Biochemist: What is the target, and where does the binder sit on it? Here are the sequences.

Target: MKLQDVLQKSTYSIEPGSYCVAKVTDSFDCANCFMVSKDDFETTVICKEEMMQESYLEIKKDYHLIGINVACPFYSPGFIAAISGKMALRDIPVLVVSTFSKDYFIIQGKDMDNAVLVLADLGIKRN

Starting nanobody: EVQLVESGGGVVQPGGSLRLSCVASRIDLSIRKTAWYRQTPGNQRDWLATIFSLGLKLYADSVKGRFTVSRDNAKNTVYLQMNSLRPEDTALYYCRDATDDYWGQGTLVTVSS

In silico complex, binder last:
């Protein structure tokens, strides 16, 4: 399946609520986080803003998660690049994380309207 | 001196409707993200709906299909239209400007038979 066909058969959804990206200590309870990442120096969480009650070292608020349902999961060369490249042309910073089944674009609230327009221009419909 | 003022709360029977208003002073809601929250005593605030600057809208699953957020730019006002109200919708309702994290004082909605 060609990349354009994959894009046009893919859909997106927007996770309810607002999210934050925060640096936390190792004692932070991650049970309700959307995502946890840890390297040798820090633990980062992505979670709903209301779950962060000042138990963080650094925080960036006002993010939203756009989940992409890929028509051909695991194997779509250029899929993320097509989306992120168009976001960059609109001066939209993105973070990208993936679960087993989905790719998520993490977008600042001020950019959400324009991010949705990028997805529409690529033929990705809202589910 | 920025103010967000909610109004339109009151007492309504189950199945009824209310429209809440959030009027802003000293900030322009047409270029900002505005959200509605509600709170019951002893609980944290629950997010309900968001309207983005160009009109994208999001809703919590608990209110999707019953509540509608909208904005009147000429009046610098964001609305929450609440239909098919249930007793569990009883709460203090707040609007929030997420850009600078301003909150209103809230308007009380009571749904009782």
């Amino acid at each position: 399946m060609k990349l354009q066909d994959v894009l046009q058969k893919s859909t997106y959804s927007i996770e309810p609520g607002s999210y934050c990206v925060a640096k936390v200590t190792d004692s932070f309870d991650c049970a309700n986080c959307f995502m946890v990442s840890k390297d040798d120096f820090e633990t980062t969480v992505i979670c709903k803003e209301e779950m962060m009650q000042e138990s963080y070292l650094e925080i960036k608020k006002d993010y939203h998660l756009i989940g992409i349902n890929v028509a051909c999961p695991f194997y779509s060369p250029g899929f993320i690049a097509a989306i992120s490249g168009k976001m960059a042309l609109r001066d939209i910073p993105v973070l990208v994380v993936s679960t087993f089944s989905k790719d998520y674009f993490i977008i600042q609230g001020k950019d959400m309207d324009n991010a949705v327009l990028v997805l529409a221009d690529l033929g990705i419909k809202r589910n | 001196e920025v103010q967000l003022v909610e109004s339109g709360g009151g007492v309504v029977q189950p199945g009824g409707s209310l429209r809440l208003s959030c009027v802003a002073s000293r900030i322009d809601l047409s270029i900002r993200k505005t959200a509605w929250y509600r709170q019951t005593p002893g609980n944290q605030r629950d997010w309900l709906a968001t309207i983005f600057s160009l009109g994208l809208k999001l809703y919590a699953d608990s209110v999707k299909g019953r509540f509608t957020v909208s904005r009147d730019n000429a009046k610098n006002t964001v609305y929450l239209q609440m239909n098919s109200l249930r007793p569990e919708d009883t709460a203090l309702y707040y609007c929030r400007d997420a850009t600078d994290d301003y909150w209103g004082q809230g308007t009380l909605v009571t749904v009782s038979s």

Structural biologist: It is an ACT domain-containing protein from Lachnospiraceae. The site combines a hydrophobic patch, including Ile14, Met112 and Val116, with the acidic Glu49, Asp62 and Asp113. The nanobody's CDR2 loop lies against that patch and Asp113. Numbering is sequential along each chain, not by an antibody scheme. All structures and binding changes here are computed predictions, not observations.

Biochemist: Each candidate is compared with the baseline, the best design so far. What does p.Arg96His do?

Structural biologist: Arg96, in CDR3, forms a salt bridge with target Glu49. Predicted binding is essentially unchanged, and the baseline stays. Histidine makes no lasting contact, so the bridge probably contributes little.

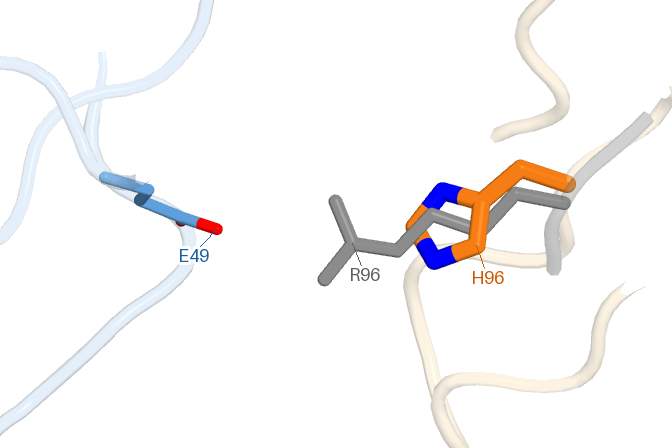
The p.Arg96His site with target Glu49; close-ups show the old side chain gray, the new one orange and target residues blue. Each close-up shows one of several predicted models, with close polar atoms joined by dashes; the description keeps to bonds found in a majority of the models.

Biochemist: And p.Leu56Phe?

Structural biologist: Leu56, in CDR2, rests against target Ile14, Met112 and Val116, and its backbone hydrogen-bonds to Asp113. Computed binding goes down sharply. No reliable bound arrangement emerges; the rigid ring may fit the patch poorly.

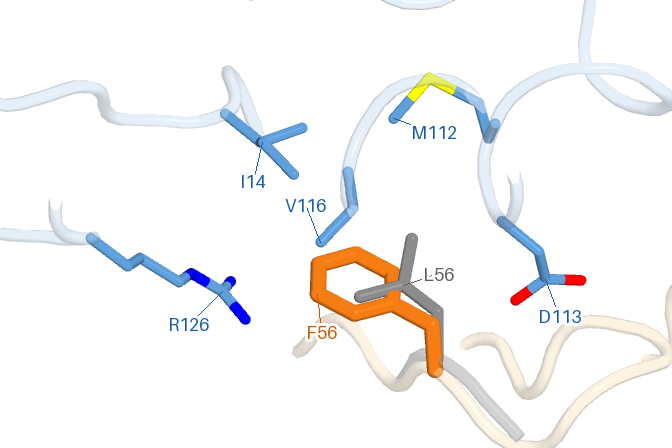
The p.Leu56Phe site with target Ile14, Met112, Asp113, Val116 and Arg126.

Biochemist: What about p.Phe52Tyr?

Structural biologist: Phe52, also in CDR2, nestles against target His64, Gly109 and Met112. This candidate is predicted to bind far worse and cannot be placed with confidence. Perhaps the added hydroxyl lacks room or a hydrogen-bond partner.

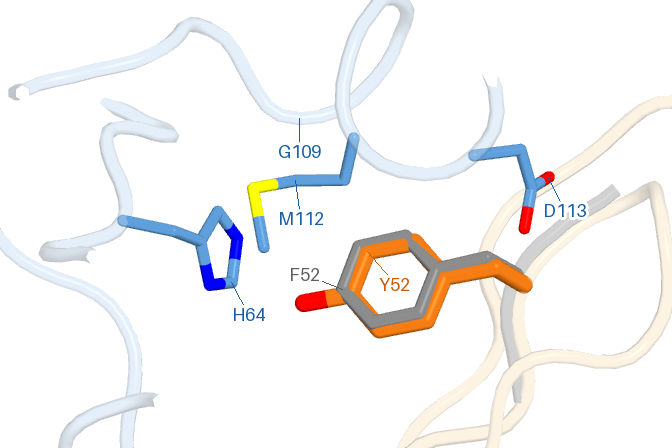
The p.Phe52Tyr site with target His64, Gly109, Met112 and Asp113.

Biochemist: How does p.Leu58Ser fare?

Structural biologist: Leu58 of CDR2 leans on target Ile14. The modelled interaction gets weaker. Serine only grazes target Ile14, Pro16 and Arg126. Binder Phe52 loses target Gly109, although binder Gly55 gains a backbone hydrogen bond to target Asp113. Lost hydrophobic contact is the likely cost.

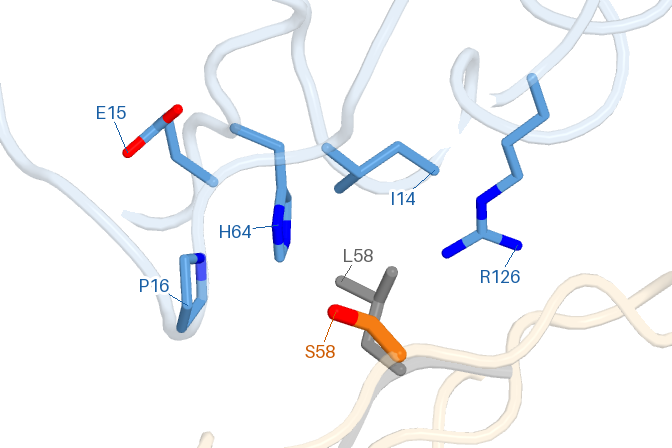
The p.Leu58Ser site with target Ile14, Glu15, Pro16, His64 and Arg126.

Biochemist: And p.Leu58Pro?

Structural biologist: This replaces the same leucine beside target Ile14. Predicted binding is greatly reduced, and the binder's position becomes uncertain. Proline may distort the backbone as well as giving up leucine's reach.

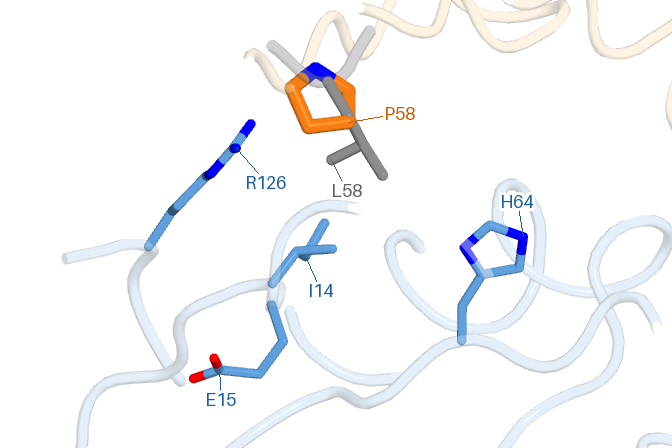
The p.Leu58Pro site with target Ile14, Glu15, His64 and Arg126.

Biochemist: What happens with p.Leu54Ile?

Structural biologist: Leu54, in CDR2, touches target Asp113 and hydrogen-bonds to it through the backbone. Computed binding drops steeply, leaving no dependable contacts to inspect. Isoleucine branches closer to the backbone, which could disfavor the loop's shape.

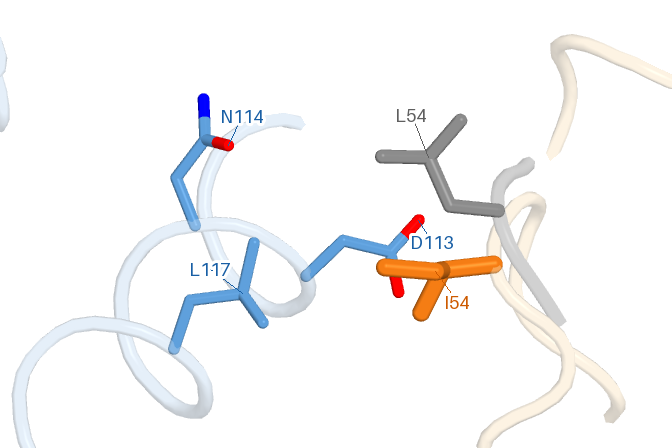
The p.Leu54Ile site with target Asp113, Asn114 and Leu117.

Biochemist: What about p.Leu56Trp?

Structural biologist: The leucine covers target Ile14, Met112 and Val116, with its backbone bonded to Asp113. The modelled interaction gets much weaker, with no trustworthy placement. As with phenylalanine, I suspect the ring is too bulky.

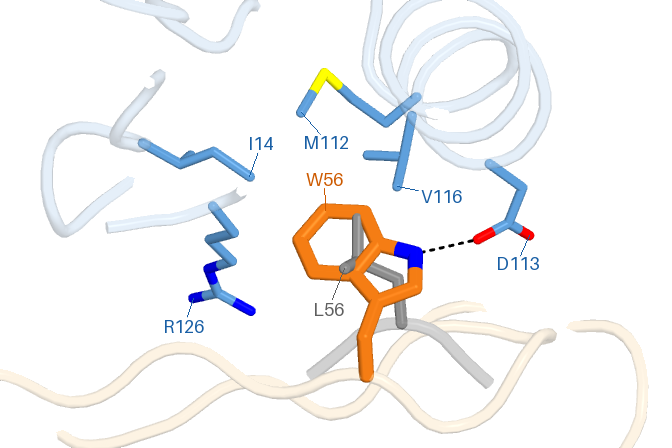
The p.Leu56Trp site with target Ile14, Met112, Asp113, Val116 and Arg126.

Biochemist: And p.Lys33Thr?

Structural biologist: Lys33, in CDR1, hydrogen-bonds to target Ser18 and His64 and forms a salt bridge with Asp62. Predicted binding is greatly improved, making this the baseline. Threonine sits against target Asp62, as binder Ala98 now does. Binder Asp101 gains a salt bridge to target Lys61, and binder Gln44 a hydrogen bond to the backbone of target Glu50.

Meanwhile, binder Ser53 loses its side-chain bond to target Asp113, and binder Leu56 loses target Ile14 and Val116. The shorter side chain may let the nanobody settle differently, bringing CDR3 closer.

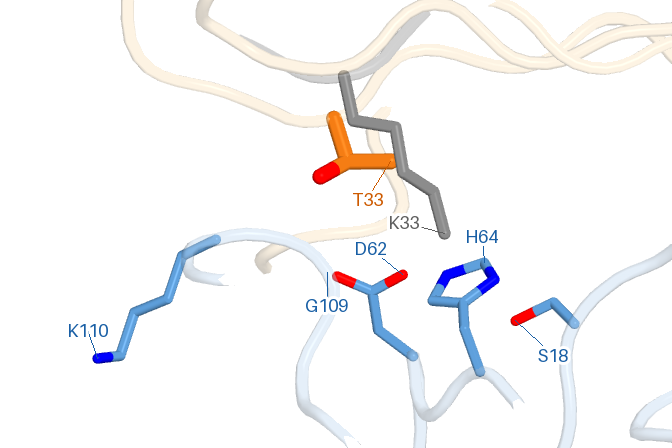
The p.Lys33Thr site with target Ser18, Asp62, His64, Gly109 and Lys110.

Biochemist: With Thr33 carried forward, what does p.Leu54Trp do?

Structural biologist: Leu54 still touches target Asp113 and bonds to it through the backbone. The candidate is predicted to bind much worse. There is no convincing complex, possibly because tryptophan crowds the target's helix.

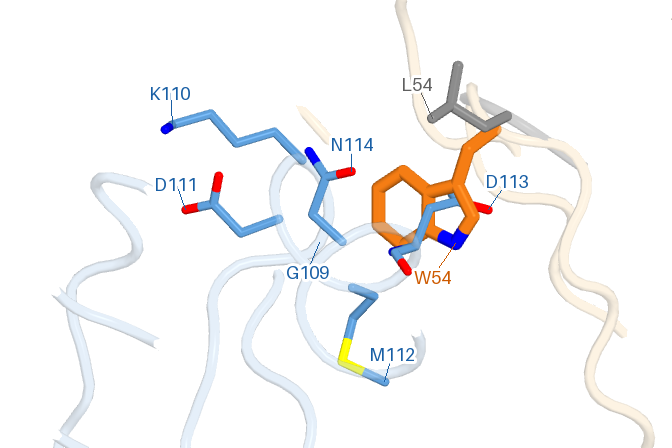
The p.Leu54Trp variant laid onto the earlier design's pose, with target Gly109 through Asn114.

Biochemist: And p.Leu54Gly?

Structural biologist: This removes the side chain lying against target Asp113. Computed binding goes up, and Gly54 joins Thr33 in the baseline. Only the backbone hydrogen bond to Asp113 remains at this position. Glycine reaches backbone angles that are hard for other residues, so it may relax the loop.

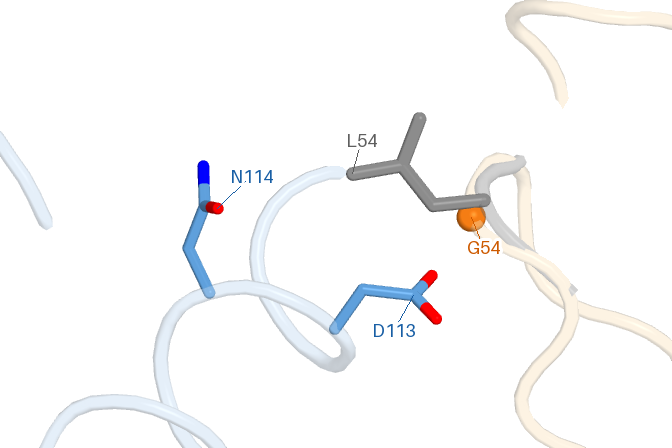
The p.Leu54Gly site with target Asp113 and Asn114.

Biochemist: How does p.Thr33Phe fare?

Structural biologist: Thr33 rests against target Asp62. Predicted binding is strongly reduced, and the bound geometry is unresolved. Together with the lysine result, this suggests that the position suits a compact residue.

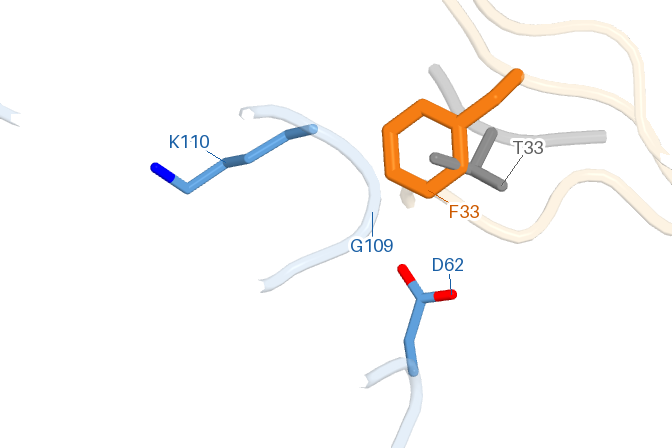
The p.Thr33Phe site with target Asp62, Gly109 and Lys110.

Biochemist: What about p.Lys57Thr?

Structural biologist: Lys57, in CDR2, only brushes target Arg126. Computed binding stays about level, so the baseline keeps lysine. Threonine makes the same glancing contact, suggesting that this side chain matters little.

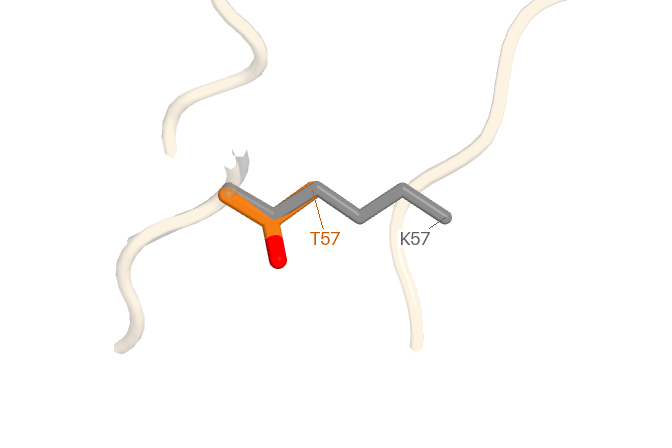
The p.Lys57Thr site, with no target residue close enough to draw.

Biochemist: What happens with p.Gly54Pro?

Structural biologist: Gly54 has its backbone hydrogen bond to target Asp113. The modelled interaction gets far weaker. Proline touches Asp113, but the bond is gone. Its lack of an amide hydrogen and its rigid ring are plausible causes.

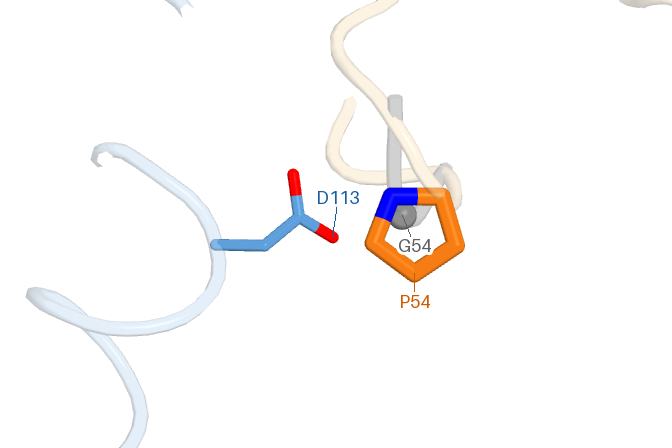
The p.Gly54Pro site with target Asp113.

Biochemist: And p.Ala98Lys?

Structural biologist: Ala98, in CDR3, lies against target Asp62. The candidate is predicted to bind worse. Lysine hydrogen-bonds to target Ser18 and forms salt bridges with Glu49 and Asp62, while binder Leu56 regains target Ile14 and Val116. However, binder Thr33 loses target Asp62, and binder Asp101 loses target Lys61. This resembles the Lys33 arrangement, so a long side chain here may undo the closer fit.

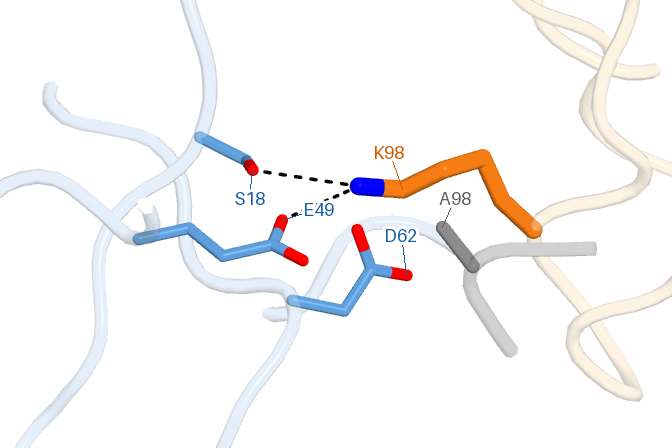
The p.Ala98Lys site with target Ser18, Glu49 and Asp62.

Biochemist: What does p.Leu56Tyr do?

Structural biologist: In this baseline, Leu56 touches target Met112 and bonds through its backbone to Asp113. Computed binding goes down. Tyrosine keeps that bond, trades target Met112 for Ile14 and Val116, and hydrogen-bonds to Arg126. Leucine's shape seems to suit the patch better than any ring tried.

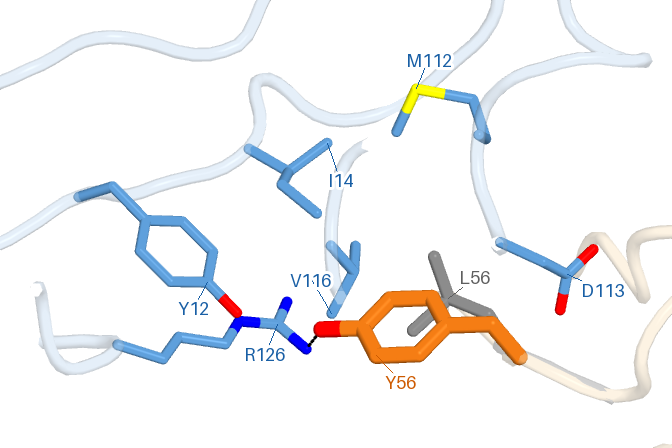
The p.Leu56Tyr site with target Tyr12, Ile14, Met112, Asp113, Val116 and Arg126.

Biochemist: How about p.Gly54Arg?

Structural biologist: Glycine's contact is the backbone bond to target Asp113. Predicted binding is sharply reduced. Arginine keeps that bond, rests on Asp113 and hydrogen-bonds to target Asn114. But binder Gly55 loses the backbone bond it has to Asp113 in the baseline, and binder Thr33 leaves target Asp62. Accommodating the side chain probably shifts the binder.

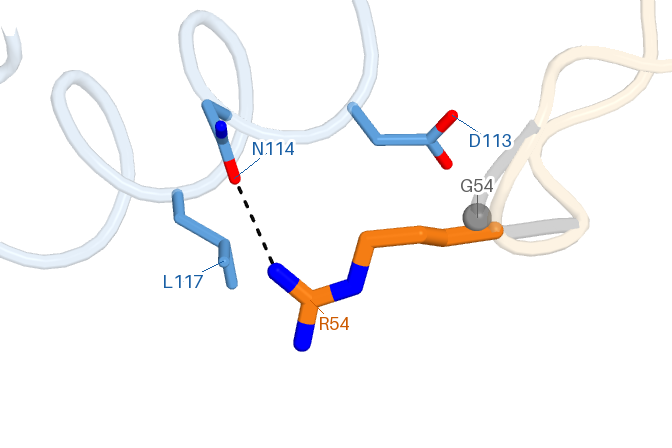
The p.Gly54Arg site with target Asp113, Asn114 and Leu117.

Biochemist: And p.Gly55Arg?

Structural biologist: Gly55, in CDR2, likewise bonds through its backbone to target Asp113. The modelled interaction is about as strong as before, and the baseline stays. Arginine preserves the bond, binder Thr33 gains a hydrogen bond to target Asp62, and binder Leu56 regains target Ile14 and Val116. The contacts do not explain why these additions bring no gain.

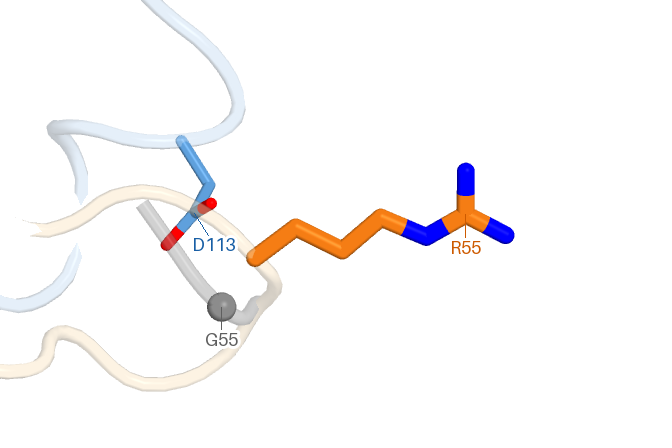
The p.Gly55Arg site with target Asp113.

Biochemist: Which design comes out best overall?

Structural biologist: The one carrying p.Lys33Thr + p.Leu54Gly. It is predicted to bind far better than the start, and its interface is modelled with confidence.

Final sequence: EVQLVESGGGVVQPGGSLRLSCVASRIDLSIRTTAWYRQTPGNQRDWLATIFSGGLKLYADSVKGRFTVSRDNAKNTVYLQMNSLRPEDTALYYCRDATDDYWGQGTLVTVSS

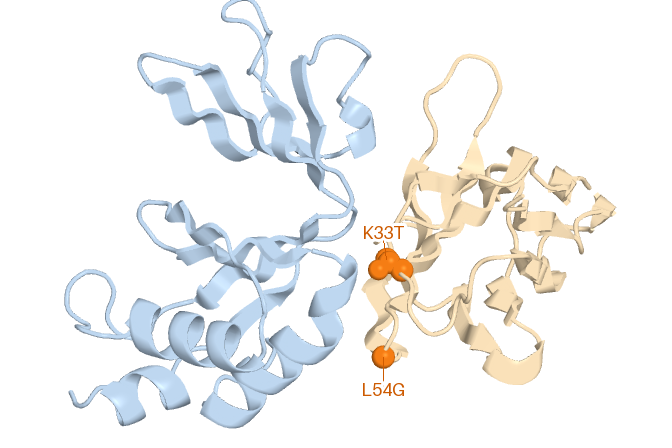
The final complex, with the target pale blue, the binder pale orange and the changes p.Lys33Thr + p.Leu54Gly as orange spheres.

Biochemist: So what does this target want from a binder?

Structural biologist: The predictions favor a CDR2 whose backbone, from Ser53 through Leu56, hydrogen-bonds to target Asp113, with glycine at 54. Around it they favor well-fitted hydrophobic side chains: binder Phe52 against target His64, Gly109 and Met112, Leu56 against target Met112, and Leu58 against target Ile14.

Near target Asp62, they prefer the binder's compact Thr33 and Ala98, accompanied by a salt bridge from binder Asp101 to target Lys61. In the framework, Trp47 meets target Pro16 and Gly17, and Gln44 meets target Glu50, though no candidate varies these two or Asp101. Binder positions 55, 57 and 96 each tolerate the one mutation tried.

On the binder, the predictions argue against aromatic rings at 56, tyrosine at 52, serine or proline at 58, bulky residues or proline at 54, and phenylalanine at 33. They also disfavor lysine at 33 or 98, even though it forms salt bridges: on this acidic surface, fit appears to matter more than matching charge.